# Nanobody swaps at a surface site on phosphinothricin acetyltransferase

The target is a bacterial phosphinothricin acetyltransferase, an enzyme that inactivates the herbicide phosphinothricin. The site comprises a strand near its N-terminus, a neighboring helix and an acidic loop bearing a phenylalanine. The binder is a 121-residue nanobody. All structures and outcomes described here are model predictions, not experimental results.

Target sequence: MLVRTISDEDVNSITEIYNYYISETLATFETEIIIPNDMSERISKVKSNNLPWIVAEDDFGHVIGYAYATKWRERFAYRFSVEITVYLSATSTNKGAGTSLYKALFAELKLRNMHSVIGGITLPNAASVALHEKFGMVKVAHFKEVGFKNNQWLDVGYWQGAIPH

Starting nanobody: EVQLVESGGGLVQAGGFLRLSCELRGSTFDDQTYAWFRQAPGKEREFVAGMGDSTRYAEFVKGRFTISRDNAKSTVYLQMSSLKPEDTAIYFCARREVIKIGVLYKSKWYWGRGTQVTVSS

Modelled complex:
């Protein structure tokens, strides 16, 4: 397994990973699958803000996960704060891909002088919580029943950490 | 210059077998990932078998093909058995080169020119 910067050839694979979470899980609040062009526009937005989008690939070049950062909020005072996101291919076994992606993502954010890192997690999700806490993030908010998907109300928790200097 | 030279393709009857060979030239034969891909007319190139830290096969292989390597000969093999007409394709050997750049990596695939496998019914 290796971690690298996203390339244009990854768009289809990333779209397939994300669409699985749309259709088969509660981890994202999107309810309609997207097409590769939609994903490409989201990737372009992250790049235009000088923020990282990285992928993990297996030994044979298959994308097994991705992670990226987005602006926390649009107002200028928030410019050193980001929200981070990670998705892993449902068909891959847990081989530390989430840890490897976040290790690289935090390093890339440090190079860009980012300060605060925020992760939103649809609850319950023990694996995601464990990953975020492994990187020194702590739970700072819990929003009860803010999402509705698959005929059920869903909570979102927020974890926050800092990029070491 | 890195070069992959495939051989062993040809025409074979259904149920038959072939052994494809891929010789690496212009670089040291090392622990890099080697793989076989195939492309049928009008279809996209698809993974068949790979050998890296572990060995992996596409689902359609179903135990019919075996990938192996001979480090002394700088050669990767694909032993194909129980061949079917739908296995008809150009078979490509591929090698992945990986370079660490800081905390990230870059990878580049080197491709052979391919060898034709035709399975008649």
């Amino acid at each position: 397994m290796l971690v690298r910067t996203i390339s244009d050839e990854d768009v289809n694979s990333i779209t397939e990973i994300y669409n699985y979470y749309i259709s088969e899980t509660l981890a994202t609040f999107e309810t309609e699958i997207i097409i590769p062009n939609d994903m490409s526009e989201r990737i372009s937005k992250v790049k235009s803000n000088n923020l990282p989008w990285i992928v993990a690939e297996d030994d044979f070049g298959h994308v097994i996960g991705y992670a990226y950062a987005t602006k926390w909020r649009e107002r200028f005072a928030y410019r050193f704060s980001v929200e981070i996101t990670v998705y892993l291919s449902a068909t891959s076994t847990n081989k530390g891909a989430g840890t490897s992606l976040y290790k690289a993502l935090f390093a890339e954010l440090k190079l860009r002088n980012m300060h605060s890192v925020i992760g939103g997690i649809t609850l319950p999700n023990a694996a995601s919580v464990a990953l975020h806490e492994k990187f020194g993030m702590v739970k700072v908010a819990h929003f009860k029943e803010v999402g509705f998907k698959n005929n059920q109300w869903l909570d979102v928790g927020y974890w926050q950490g800092a990029i070491p200097h | 210059e890195v070069q992959l030279v495939e051989s062993g393709g040809g025409l074979v009857q259904a149920g038959g077998f072939l052994r494809l060979s891929c010789e690496l030239r212009g670089s040291t034969f090392d622990d890099q990932t080697y793989a076989w891909f195939r492309q049928a007319p009008g279809k996209e190139r698809e993974f068949v078998a790979g050998m890296g830290d572990s060995t992996r096969y596409a689902e359609f292989v179903k135990g019919r093909f075996t990938i192996s390597r001979d480090n002394a000969k700088s050669t990767v093999y694909l032993q194909m058995s129980s061949l079917k007409p739908e296995d008809t394709a150009i078979y490509f050997c591929a090698r992945r080169e990986v370079i660490k750049i800081g905390v990230l990596y870059k990878s580049k695939w080197y491709w052979g020119r391919g060898t034709q496998v035709t399975v008649s019914s």

Numbering is sequential along each chain and follows no antibody scheme. All swaps are in the binder, and target residues are identified as such. Each mutant is made from, and compared with, the best design so far, called the parent.

## The CDR loops across the site

As a result of S54L, predicted affinity is lost. In the parent, S54 of CDR2 only grazes target D59 and F60. The mutant cannot be placed reliably on the target, and such slight original contacts do little to explain the loss. A small polar residue may simply suit this edge better than leucine.

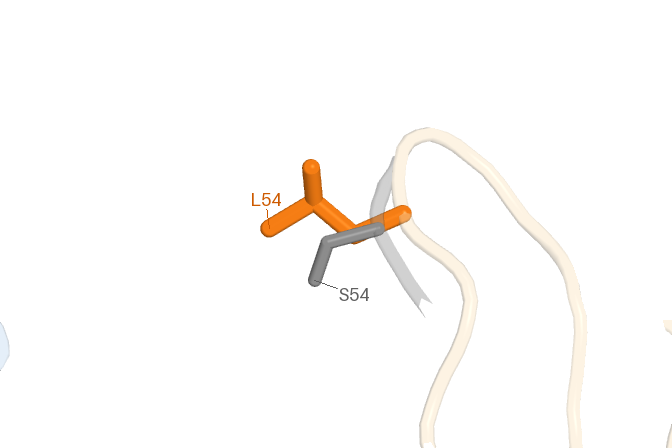
S54L, with the old side chain in gray and the new in orange; target residues, blue in the close-ups, are too distant to be drawn here. These views use one predicted model apiece and draw its polar contacts as dashes; the text goes by what most predictions agree on, which may be fewer bonds.

For T33G/Y105L against the parent, the predicted result is far worse binding. T33 in CDR1 hydrogen-bonds to the backbone of target D59 and rests against target F60. Y105 in CDR3 lies against target L2 and forms a backbone hydrogen bond with target V3. The mutant's binding mode is uncertain. Glycine removes threonine's hydroxyl and packing surface, a plausible cost, but the two swaps cannot be separated.

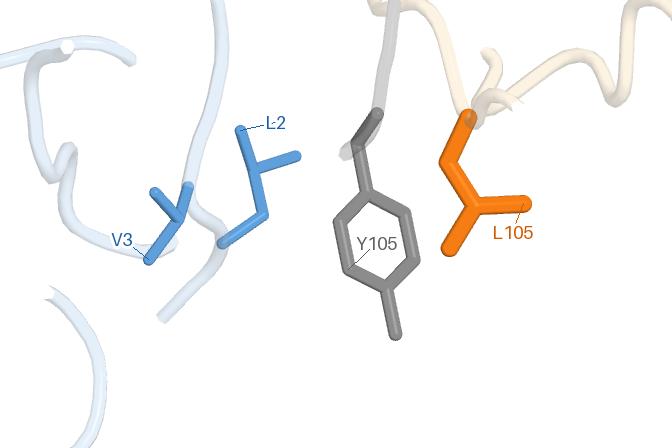
Y105L beside target L2 and V3, with the mutant overlaid on the parent's pose.

The modelled affinity of V103W/L104K sinks below the parent's. These CDR3 residues form a hydrophobic patch, V103 meeting A104 and A107 of the target helix, and L104 meeting target V3, R4 and E108. No dependable complex emerges for the mutant. Tryptophan may crowd the helix, or lysine may be poorly accommodated near target V3 and R4.

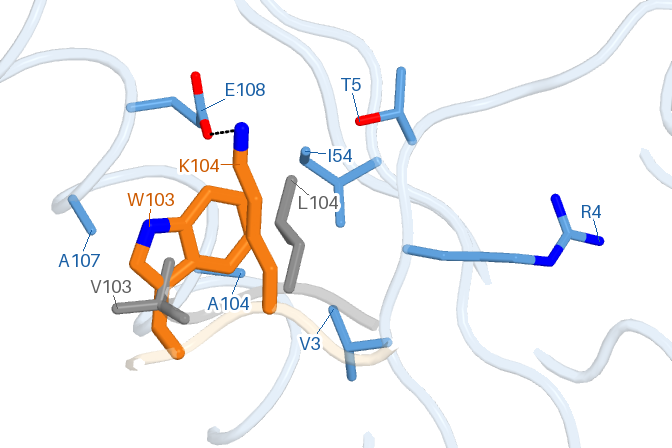
V103W/L104K among target V3, R4, A104, A107 and E108.

Versus the parent, R96H/L104Y is predicted to bind far worse. R96 in CDR3 forms salt bridges with target E57 and D59 and hydrogen-bonds to the backbone of target D58 and D59. Histidine, shorter and mostly neutral, is unlikely to reproduce this network. However, tyrosine also alters the side chain facing target V3, R4 and E108, and with the mutant's position unresolved, neither swap can take the whole blame.

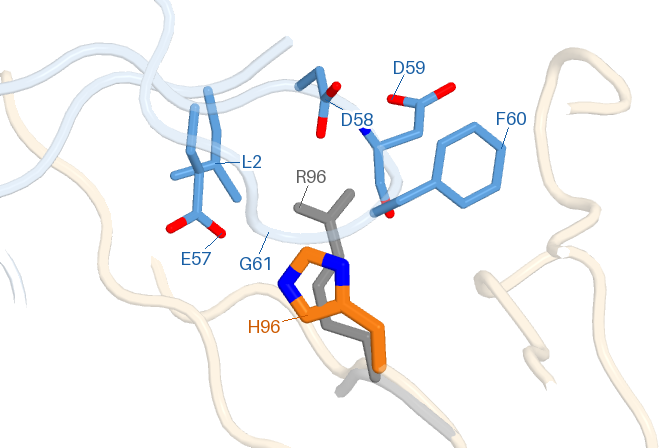
R96H near target E57, D58 and D59, with the mutant overlaid on the parent's pose.

Here R56Y sharply lowers predicted binding. R56 in CDR2 pairs with the carboxylate of target D58 while lying against target F60. Tyrosine could in principle meet the aromatic ring, but it cannot form the salt bridge. The new contacts are uncertain, so the importance of the positive charge is an inference.

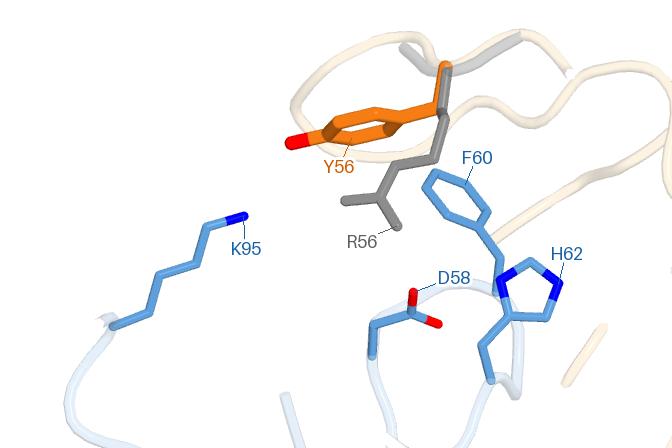
R56Y near target D58, F60 and H62, superimposed on the parent's pose.

## The strand and helix patch and the rim of the acidic loop

L104Y is flagged as a predicted loss of affinity. Leucine sits among target V3, R4 and E108, whereas the tyrosine mutant has no well-defined placement. The larger ring or its hydroxyl may be hard to accommodate in this parent. The loss is smaller than for R96H/L104Y, suggesting that R96H carries a cost of its own.

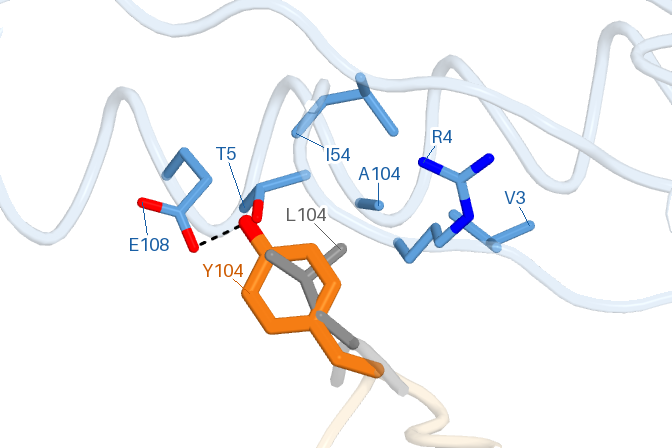
L104Y among target V3, R4, T5, I54 and E108.

With V98Q/L104I, a large amount of computed affinity is lost. V98 in CDR3 makes a hydrophobic contact with target L2, and glutamine puts a longer, polar side chain in its place. Isoleucine keeps position 104 nonpolar but changes the shape presented to target V3, R4 and E108. The complex is not modelled reliably, and either swap could be responsible.

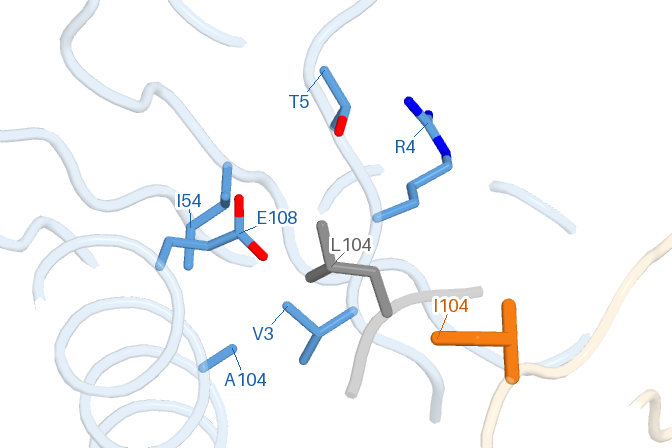
L104I near target V3, R4 and E108, superimposed on the parent's pose.

Set against the parent, G52Y/L104V comes out worse in the prediction. G52 in CDR2 lies just within reach of target D59 and F60, where tyrosine may be too bulky. Valine shortens the side chain that reaches target V3, R4 and E108. Without a trustworthy structure, crowding at one position cannot be distinguished from lost packing at the other.

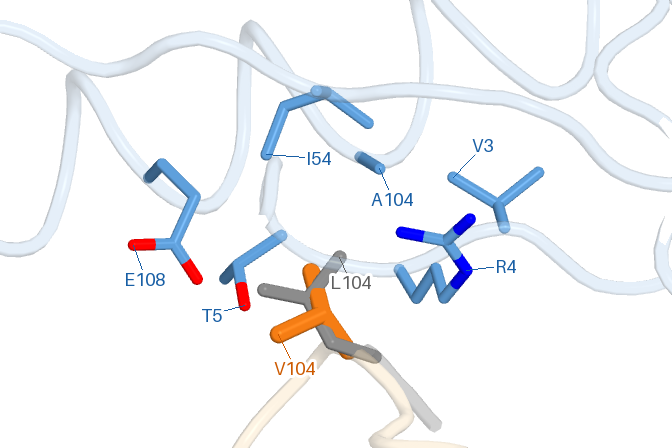
L104V among target V3, R4, I54 and E108.

The expected affinity of G50M/R56L falls below the parent's. G50 in CDR2 only brushes target F60, and methionine adds considerable bulk there. Leucine at 56 removes the charge that pairs with target D58. The loss agrees with R56Y in suggesting a role for that charge, although the mutant's contacts are unresolved and the effect of G50M is unknown.

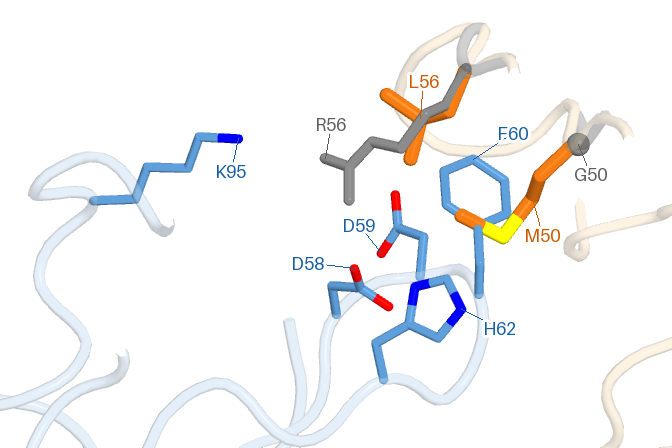
G50M/R56L near target D58, D59, F60 and H62, overlaid on the parent's pose.

Compared with the parent, L104G is modelled to bind worse. Glycine has no side chain to set against target V3, R4 and E108, and it may also loosen CDR3. The mutant does not settle into a clear binding mode, but the result suggests that filling this space is useful.

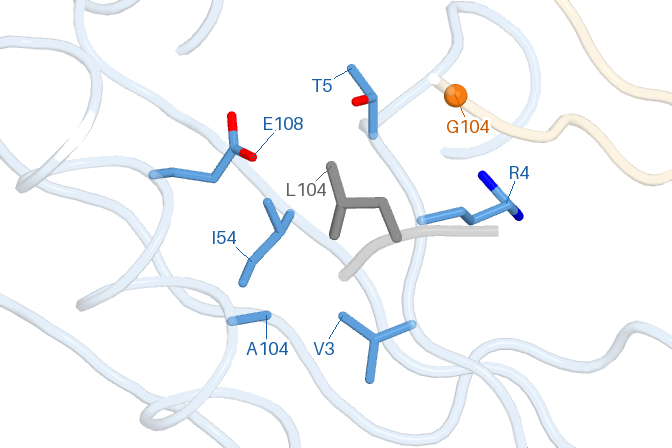
L104G near target V3, R4 and E108, overlaid on the parent's pose.

Here V103L/Y105W lowers computed binding. Both swaps enlarge CDR3 side chains that already meet the target, V103 at target A104 and A107, and Y105 at target L2. Extra bulk might disturb the backbone hydrogen bond between position 105 and target V3. This remains conjecture, since the mutant's placement is uncertain and neither swap is isolated.

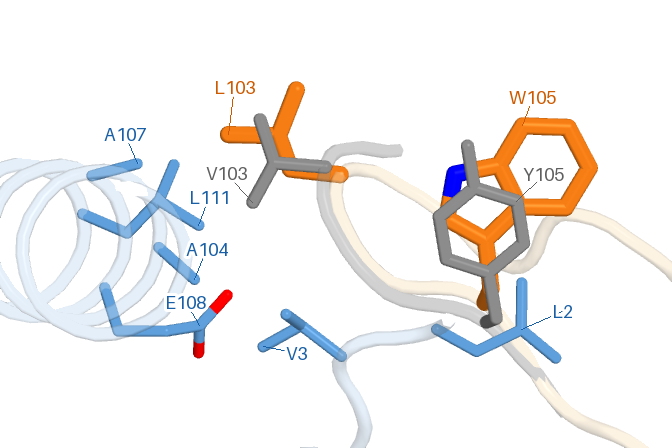
V103L/Y105W beside target L2, V3, A104 and A107.

## The acidic loop and the adjoining strand

G52S registers as a predicted gain in affinity. Where glycine scarcely reaches the target loop, serine hydrogen-bonds to target D59 and fits against both that residue and target F60. A small hydroxyl-bearing side chain appears to fill the gap while giving the aspartate a polar partner. G52S is carried forward in the new parent.

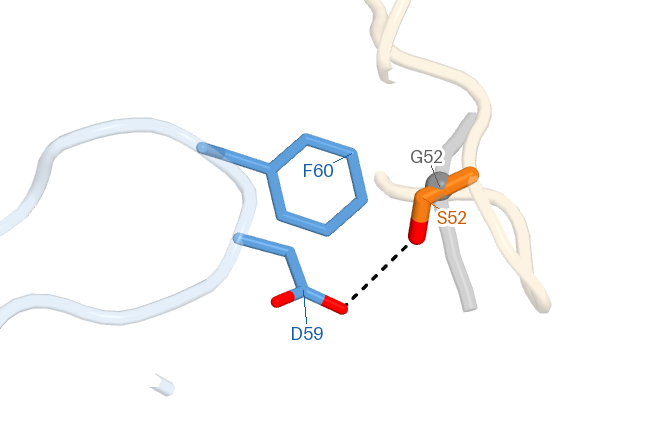
G52S beside target D59 and F60.

As a result of L104F, modelled affinity is lost. In this parent, L104 contacts target I54 as well as target V3, R4 and E108. Phenylalanine preserves hydrophobicity but is larger and flatter, and it may fit poorly in this sequence context. There is no reliable mutant structure to establish the cause, and the parent keeps leucine.

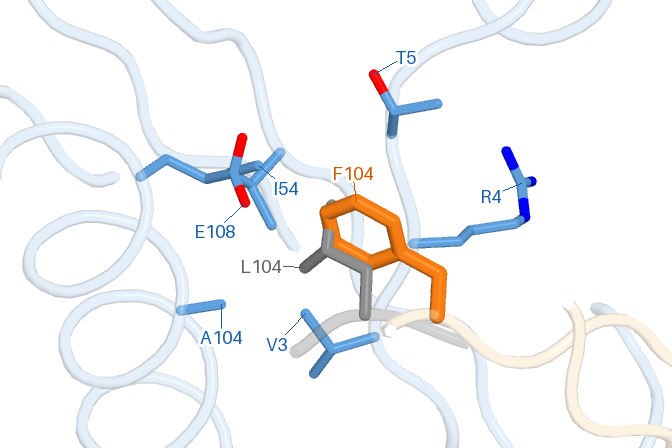
L104F among target V3, R4, T5, I54 and E108.

For R96S against the parent, the prediction is far weaker binding. Serine has neither the charge for salt bridges with target E57 and D59 nor arginine's reach toward the backbone of target D58 and D59. Although the mutant cannot be positioned with confidence, this single swap supports reading R96 as an anchor on the acidic loop.

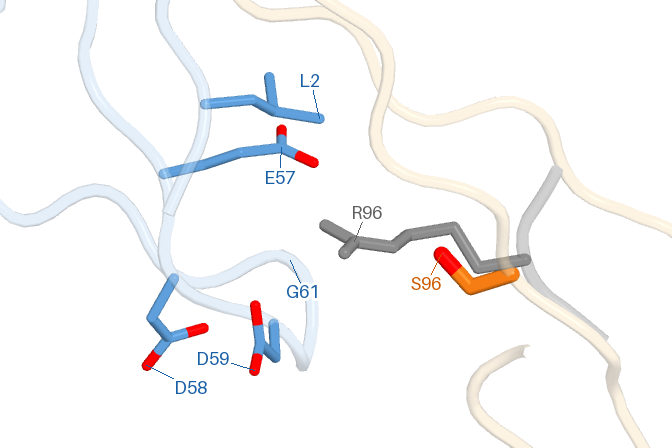
R96S near target E57, D58 and D59, superimposed on the parent's pose.

The predicted affinity of Y105S rises above the parent's. Like tyrosine, serine touches target L2 and keeps the backbone hydrogen bond with target V3, an interaction that needs no aromatic ring. The unchanged contacts do not explain the gain, though a smaller residue may let CDR3 lie more easily along the strand. Y105S joins G52S in the parent.

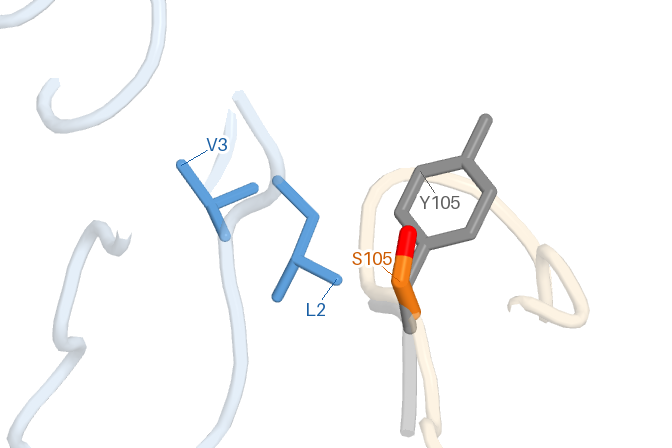
Y105S beside target L2 and V3.

## The loop's aromatic face and the helix

Versus the parent, R56K/L104F is predicted to bind better. K56 retains the salt bridge with target D58 and the contact with target F60, and it adds packing and a hydrogen bond to target H62. F104 keeps leucine's contacts with target V3, R4, I54 and E108 and extends to target T5. Elsewhere, T33 loses its hydrogen bond to the backbone of target D59, and V103 no longer sits firmly against target A107.

Because L104F alone is unfavorable in the earlier parent, lysine may be offsetting a cost, or the ring may fit better once S105 is its neighbor. Neither swap can be credited separately. Both are carried forward.

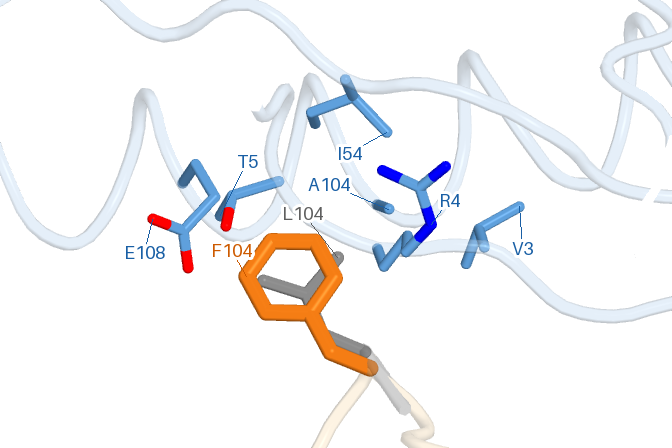
The L104F swap of R56K/L104F among target V3, R4, T5, I54 and E108.

Here V103T lowers expected binding. In the parent, V103 only skims target V3, A107 and E108. Threonine gains a contact with target A104, but the neighboring binder residue F104 loses its contact with target T5. Replacing a methyl group with a hydroxyl may suit this alanine-bearing helix face poorly, or it may shift CDR3. The parent keeps valine.

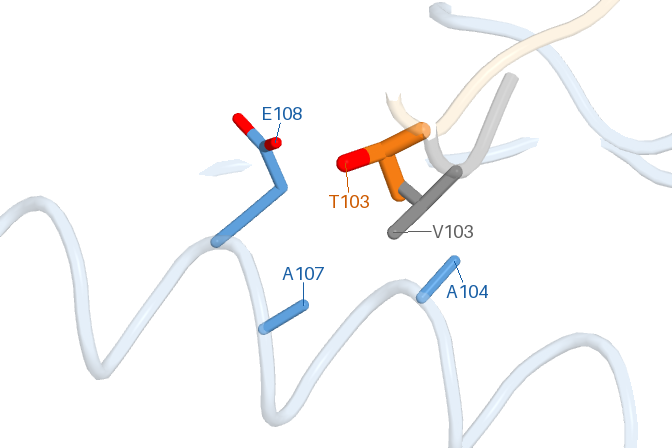
V103T beside target A104, A107 and E108.

## The interface as a whole

The best design is G52S/R56K/L104F/Y105S. It is predicted to bind far better than the starting nanobody, and its interface is modelled with confidence.

Final nanobody: EVQLVESGGGLVQAGGFLRLSCELRGSTFDDQTYAWFRQAPGKEREFVAGMSDSTKYAEFVKGRFTISRDNAKSTVYLQMSSLKPEDTAIYFCARREVIKIGVFSKSKWYWGRGTQVTVSS

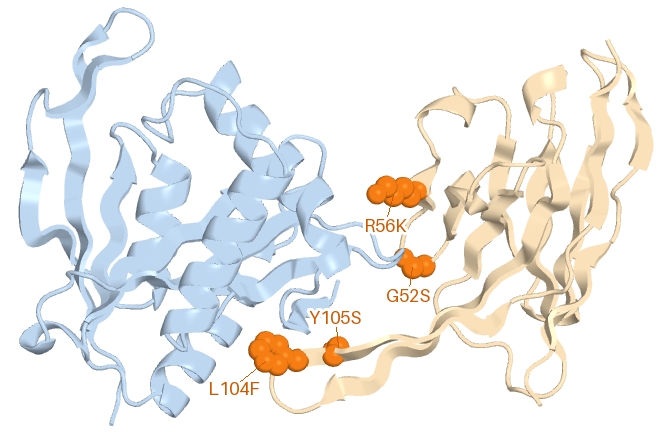
The final complex, with the target in pale blue, the binder in pale orange and the side chains of G52S/R56K/L104F/Y105S as orange spheres.

At the target's acidic loop, the predictions favor positive charge and well-placed hydrogen-bond donors. In the final complex, binder R96 forms a salt bridge with target E57 and hydrogen-bonds to the backbone of target D58 and D59. Position 56 is best kept basic, with lysine engaging target D58 and H62, while a small serine at 52 partners target D59. Binder T33, framework F47 and CDR3 W109 help surround target F60, although F47 and W109 are never varied and T33 is changed only in a pair.

Along the target's strand and helix, the predictions favor nonpolar side chains and backbone pairing. Binder V98 meets target L2, valine is preferred to threonine at 103, and serine is preferred to tyrosine at 105, where the main chain bonds to target V3. Position 104 suits a sizeable hydrophobic residue, either leucine or, in the company of K56 and S105, phenylalanine.

Above all, the predictions argue against removing the charge at 96 or 56. They also disfavor leucine at 54 and glycine or tyrosine at 104. Added hydrophobic bulk is no dependable route to higher predicted affinity at this site, and a swap that loses alone in one parent can still belong to a better combination in another.